Nanobody variants against the cyanophage Pam3 baseplate plug

This site posed a mixed chemical problem: hydrophobic side chains on a helix and neighbouring strands lay beside loops bearing charges and polar backbone groups. A binder had to cover the first while making up for any water it displaced from the second. The target was the cyanophage baseplate Pam3 plug gp18 domain-containing protein, and the binder was a nanobody. All structures and binding effects here were model predictions, and experiments might show otherwise.

The target sequence: MANNIIIPISSYPDQTFSIELDGIPLQMRVYWSTFNDKMRQLVEEENGPEIYGAWHMDIVGSDIELYGLGIVQGCDIIEPYSIPELGGFFVGNIEGKASEITYDSLGSEHVLMYILKENLQDFYTAIGYRNATI

The starting nanobody: EVQLVESGGGLVQPGGSLTLSCAASGFYIDVFRMAWYRQAPGKKRELVAGIAVNGRTKYMDSVKGRFTISRDNAKNSVYLQMNSLRAEDTAVYYCAARYGFQRIVEYWGQGTLVTVSS

Predicted structure:
């Protein structure tokens, strides 16, 4: 059995690092990004200048280029892109709670996890993803 | 199929030590929050110790300094080292795994009995 990977995210709001996932060398960027102009204007009108956005990631390798992927709970972040060389990315709460990702929580309360290609189907089953009901 | 199997329980004198083990199958524990709970006869089940996905630990007050939770992800196992045991530690001990995304997913073992008596 091979261990899955907790992506080593620092507290910085924009960070880039090299990582090897399933034997594939990748450059990852993890960053906080604001919503579009309409949403930003609405927030500023009601709340003043606050952090209004979400965490995103880029994944770049020789045959892989993904940019601006939202780091969200509840799904395998890269599944829609059908990348056969890779497993999957999920967000987890370190205490197993169902709490929302915030500007301050990624890299602390919430972790970005990489589920190895060989472990992916078992993990899907264990958390009830895509096969939640039998 | 997902399973958690506890072992290592038994009879021990006050002041003694035991190590409990919890072996998981059907999933890798490395991305799950793991915990030990206990339930004494006639009492509610209570959290004894937890170990987060990132390795951070938490303990109930009455066991701090005496019990140590650890995980060995390579062996897909969780341990509870219990030292300086007291009669009040007598209970069935349960291993639990928890993952939260949109909802909480939680698995439990069958339990292992620890009896501390003079």

Numbering ran sequentially along each chain, not by an antibody scheme. Each design was made from the current lead, the best design up to that point.

1. With asparagine in place of Arg33 in the binder's CDR1, the predicted binding outlook was neutral. Arginine had packed against target Glu95 and formed a salt bridge with it. Asparagine instead hydrogen-bonded to the backbone of target Asn93 and touched Ile94, while binder Val53 lost its hold on that isoleucine. The exchanges apparently balanced, and the start remained the current lead.

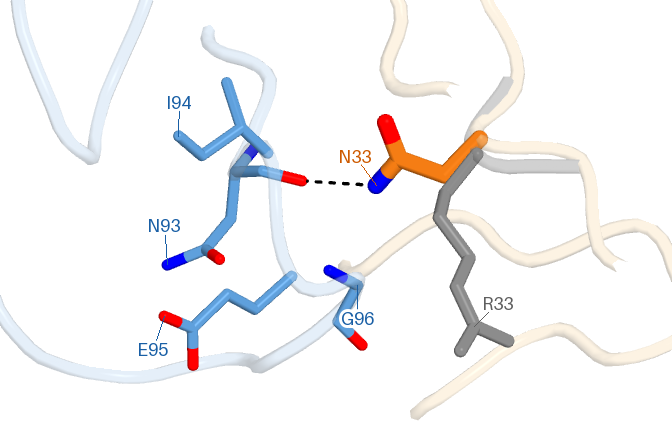
Asparagine (orange) in place of Arg33 (gray), with target Asn93, Ile94, Glu95 and Gly96 in blue. In every panel, a dashed line is a polar contact in that particular model; the text follows the consensus of the predictions, so the two can differ.

2. In the design with arginine in place of Phe32 in CDR1 and proline in place of Tyr107 in CDR3, predicted recognition was far poorer than in the current lead. Phenylalanine had rested on target Phe123, and tyrosine had hydrogen-bonded to the backbone of target Ala126. No reliable pose emerged. A charge against the hydrophobic helix or a proline-constrained backbone could have been responsible, and both edits were dropped.

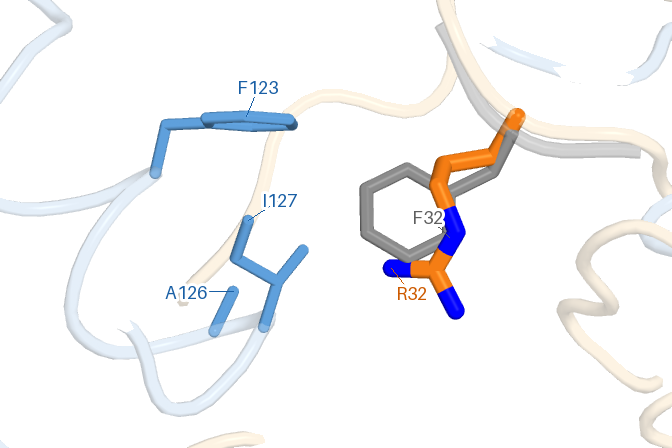
Arginine in place of Phe32, overlaid on the earlier pose beside target Phe123, Ala126 and Ile127.

3. Assuming the binder acquired glutamine in place of Ile104 in CDR3, the complex was expected to be much less stable. Isoleucine had only grazed target Gly96, yet the variant could not be placed with confidence and was set aside. So slight a contact did not explain the loss.

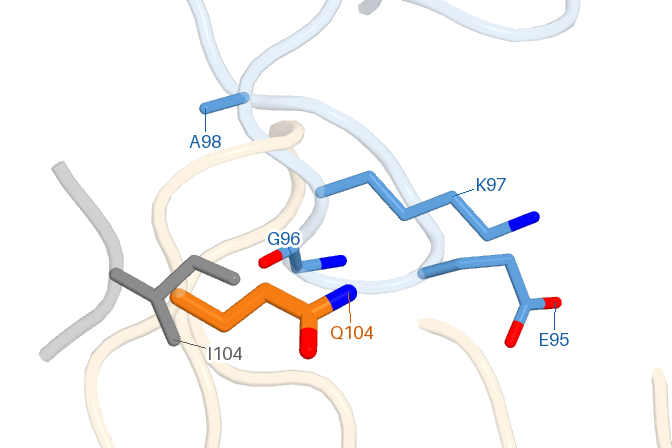
Glutamine in place of Ile104, overlaid on the earlier pose beside target Glu95 through Ala98.

4. Phenylalanine in place of Arg33 was a predicted gain for binding. The ring kept the packing against target Glu95 without the salt bridge, and binder Arg98 gained a hydrogen bond to that glutamate's backbone. Covering this loop may have mattered more than pairing its charge from this position. The design became the current lead.

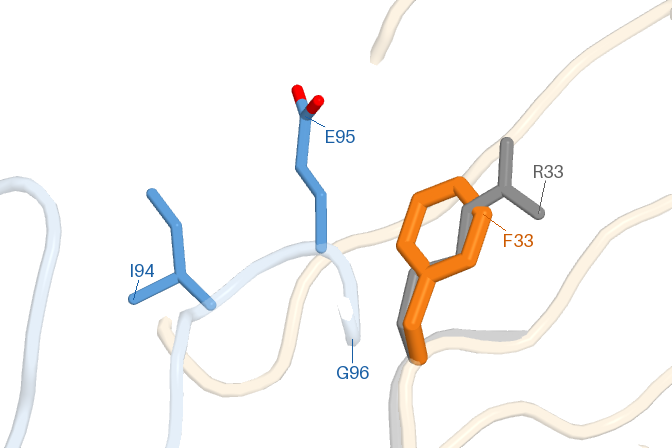
Phenylalanine in place of Arg33, with target Ile94, Glu95 and Gly96.

5. With arginine in place of Tyr99 in CDR3, the computed binding outlook was strongly negative. Tyrosine had nestled against target Met113, Phe123 and Ile127 and hydrogen-bonded to the backbone of Val91. The variant had no dependable pose, plausibly because burying a charge in that hydrophobic patch was costly. Tyrosine stayed.

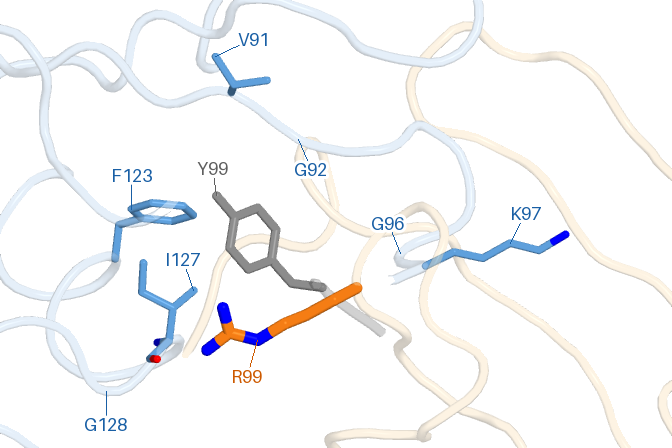
Arginine in place of Tyr99, overlaid on the earlier pose near target Val91, Phe123 and Ile127.

6. In the design with leucine in place of Tyr99, modelled recognition was about equal to that of the current lead. Leucine still touched target Met113 and Phe123 but lost Ile127 and the bond to Val91, while binder Gly100 gained a backbone bond with target Asn93. A smaller hydrophobic group seemed adequate, though it was not carried forward.

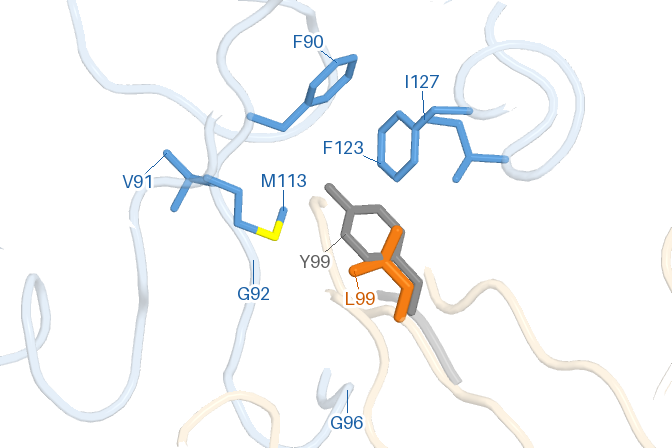
Leucine in place of Tyr99, with target Val91, Met113, Phe123 and Ile127.

7. Given histidine in place of Ala52 in CDR2 and tyrosine in place of Arg98 in CDR3, the complex was predicted to be far less stable. Histidine kept alanine's contact with target Ile94 and added a hydrogen bond to Glu95. Tyrosine, however, hardly reached target Glu95 and Gly96, where arginine had supplied a backbone bond and packing. That loss was a possible cause, but neither edit was tested alone, and neither was kept.

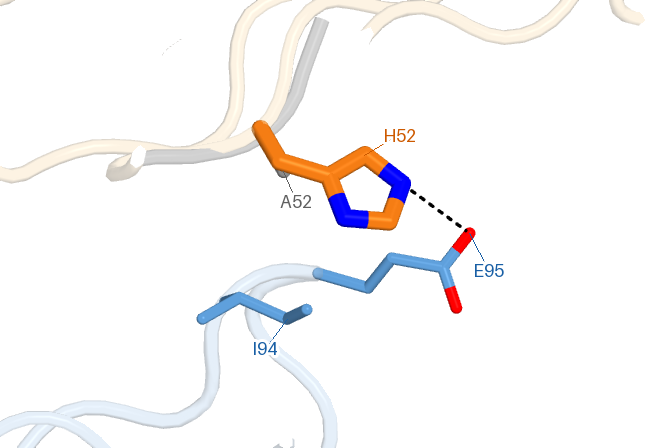
Histidine in place of Ala52, with target Ile94 and Glu95.

8. Glycine in place of Phe101 in CDR3 was a computed gain for binding. The ring had lain against target Gly74 and Ile127, whereas the glycine backbone hydrogen-bonded to target Gln73. Binder Gly100 also gained a backbone bond with target Asn93. Removing bulk probably let the loop settle closer, and this became the current lead.

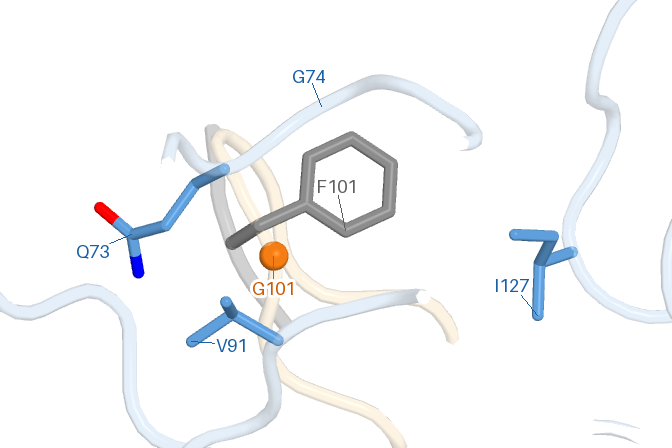
Glycine in place of Phe101, with target Gln73, Gly74, Val91 and Ile127.

9. For arginine in place of Lys58 in CDR2, the predicted outlook was neutral. Both formed a salt bridge with target Glu95 and sat near the like charge of target Lys97, so the electrostatic balance presumably changed little. Lysine was retained.

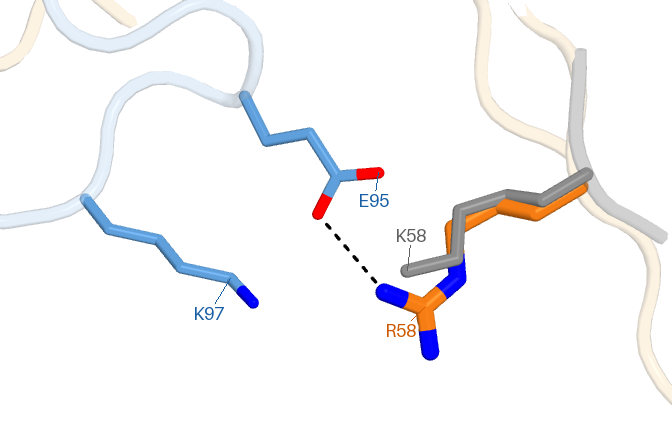
Arginine in place of Lys58, with target Glu95 and Lys97.

10. With valine in place of Asn54 in CDR2, computed recognition roughly matched that of the current lead. Either side chain leaned on target Ile94, and extra hydrophobicity seemed to add nothing. Asparagine stayed.

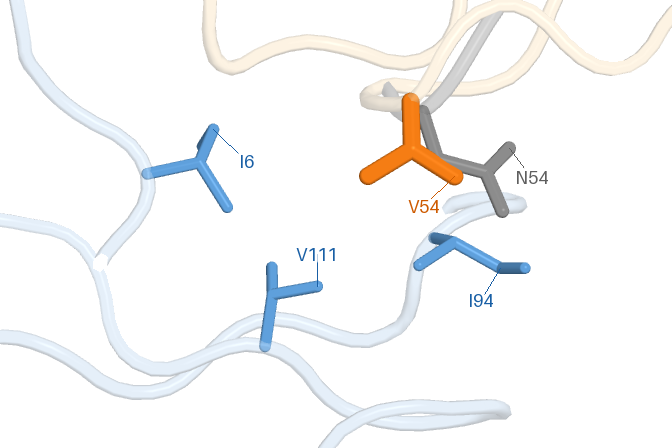
Valine in place of Asn54, with target Ile6, Ile94 and Val111.

11. Assuming the binder acquired phenylalanine in place of Tyr28 in CDR1, the complex was expected to be about as stable as before. Both rings packed against target Met1 and Asn119, suggesting that the hydroxyl was dispensable. The current lead was unchanged.

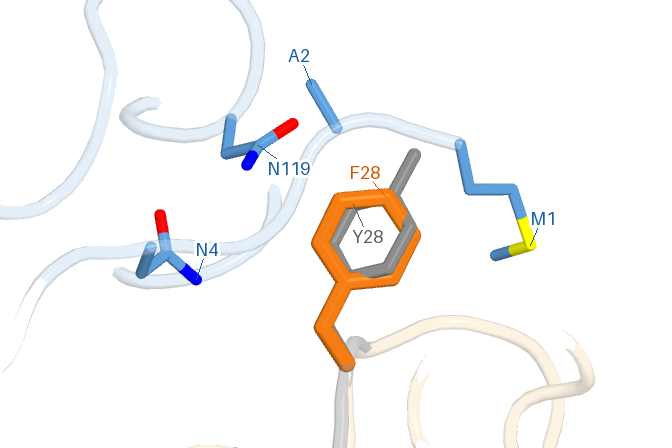
Phenylalanine in place of Tyr28, with target Met1, Ala2, Asn4 and Asn119.

12. Asparagine in place of Val31 in CDR1, together with glycine in place of Ala52, was a predicted loss for binding. Valine had contacted target Met113, Ile115 and Phe123. Asparagine gave up Ile115 and hydrogen-bonded to target Asn4, while binder Asp30 lost its bond to that side chain. Glycine scarcely reached target Ile94. Thinner hydrophobic packing at either position could have contributed, and the pair was dropped.

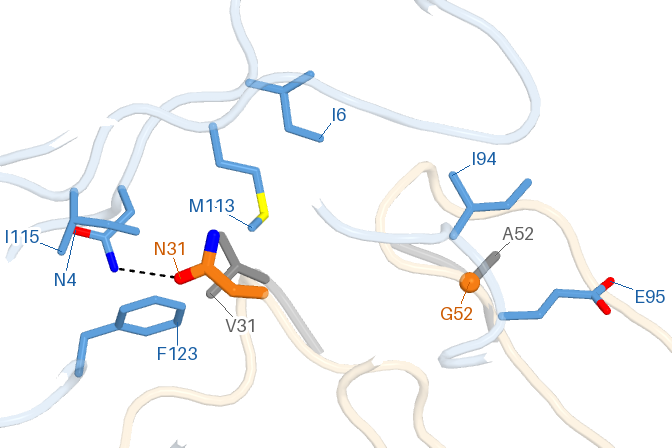
Asparagine in place of Val31 and glycine in place of Ala52, with target Asn4, Ile94, Met113, Ile115 and Phe123.

13. With glycine in place of Gln102 in CDR3, the modelled binding outlook was positive. Glutamine's packing against target Gln73 and Gly74 gave way to a hydrogen bond from the glycine backbone to Gln73. Binder Gly101 and Arg103 gained bonds to the backbones of target Gly74 and Gly128, respectively. Flexibility again seemed to help the main chain fit, and this became the current lead.

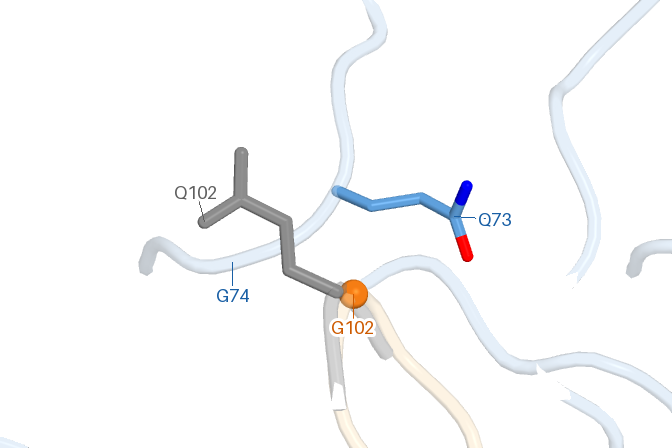
Glycine in place of Gln102, with target Gln73 and Gly74.

14. Serine in place of Ile104 was predicted to be binding-neutral. Isoleucine had by now come to rest on target Ala98, whereas serine found no lasting partner. Binder Arg103 traded its bond to the backbone of target Ile127 for one to Gly74 and touched target Tyr129, perhaps compensating. Isoleucine was kept.

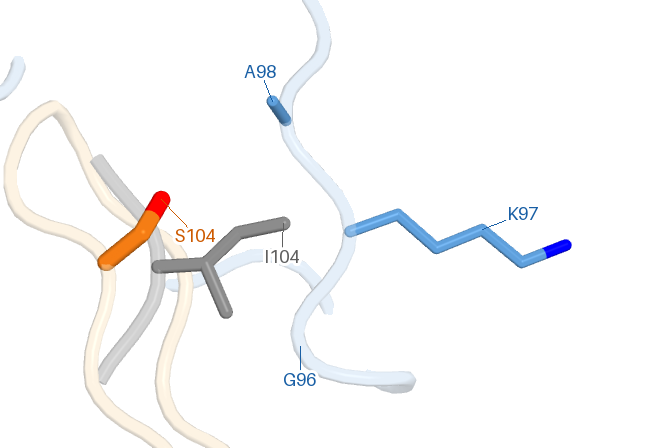
Serine in place of Ile104, with target Gly96, Lys97 and Ala98.

15. Given glycine in place of Tyr107, the complex was expected to be less stable. The hydrogen bond to the backbone of target Ala126 disappeared, and glycine made no steady contact. Other contacts shifted too, with binder Val31 leaving target Ile115 and binder Val53 no longer packing against target Ile94. Tyrosine may have helped seat the whole binder, and it stayed.

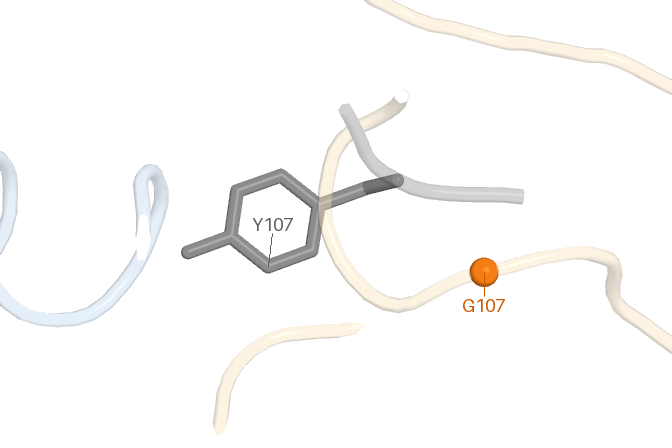
Glycine in place of Tyr107, with the old binder overlaid on the new pose and no target residue near enough to draw.

16. Phenylalanine in place of Tyr99 was computed to be binding-neutral. It lost the bond to target Val91 but kept Met113, Phe123 and Ile127 and added Gly92. As with leucine, hydrophobic packing appeared to matter more than the hydroxyl. The current lead stood.

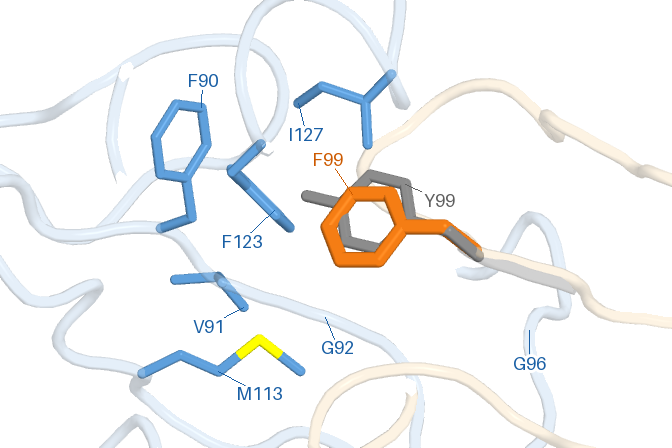
Phenylalanine in place of Tyr99, with target Val91, Gly92, Met113, Phe123 and Ile127.

17. With histidine in place of Tyr28 and tryptophan in place of Phe32, the predicted binding outlook was positive. Histidine stayed against target Met1 and exchanged contacts with Asn119 for a hydrogen bond to the backbone of Ala2. Tryptophan lay on target Ala126 and Ile127, whereas phenylalanine had touched Phe123. Either the new bond or broader coverage of the helix could have helped, and both edits were kept.

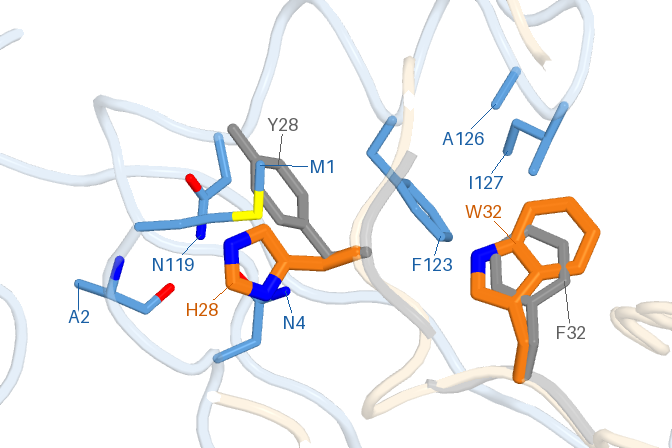
Histidine in place of Tyr28 and tryptophan in place of Phe32, with target Met1, Ala2, Asn119, Phe123, Ala126 and Ile127.

Design 17 was the best overall, with predicted binding far better than that of the start. It carried His28, Trp32, Phe33, Gly101 and Gly102.

Its sequence: EVQLVESGGGLVQPGGSLTLSCAASGFHIDVWFMAWYRQAPGKKRELVAGIAVNGRTKYMDSVKGRFTISRDNAKNSVYLQMNSLRAEDTAVYYCAARYGGGRIVEYWGQGTLVTVSS

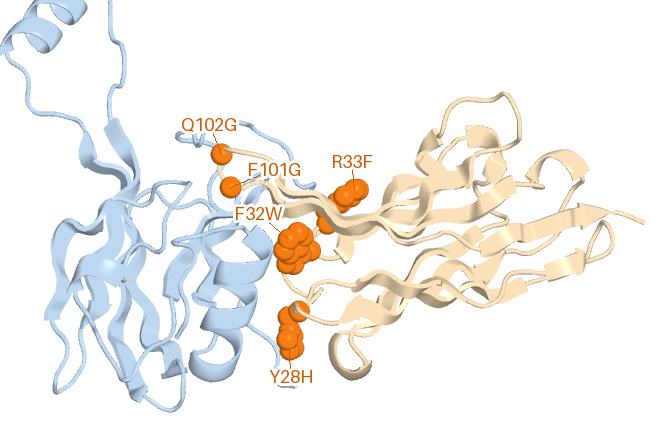
The final complex, with the target pale blue, the binder pale orange and side chains that differ from the start as orange spheres.

The predictions favored hydrophobic cover for target Met113, Ile115, Phe123 and Ile127, supplied by binder Val31, an aromatic residue at 32, and tyrosine, phenylalanine or leucine at 99. Along target Ile94 to Gly96, they favored phenylalanine at binder position 33, with Ala52 and Arg98 retained and either lysine or arginine at 58. Beside target Gln73 and Gly74, they preferred glycines at binder positions 101 and 102, bonding through the backbone. At the edges, binder Tyr107 held the target helix, and His28, tested only alongside Trp32, met the target's amino terminus.

The predictions argued against arginine at binder position 99, glycine at 107 and glutamine at 104, although serine at 104 was tolerated in a later lead. Three further changes were disfavored as pairs: arginine at 32 with proline at 107, histidine at 52 with tyrosine at 98, and asparagine at 31 with glycine at 52. Overall, they favored uncharged side chains over the hydrophobic patch and a CDR3 flexible enough to hydrogen-bond with the target's loops.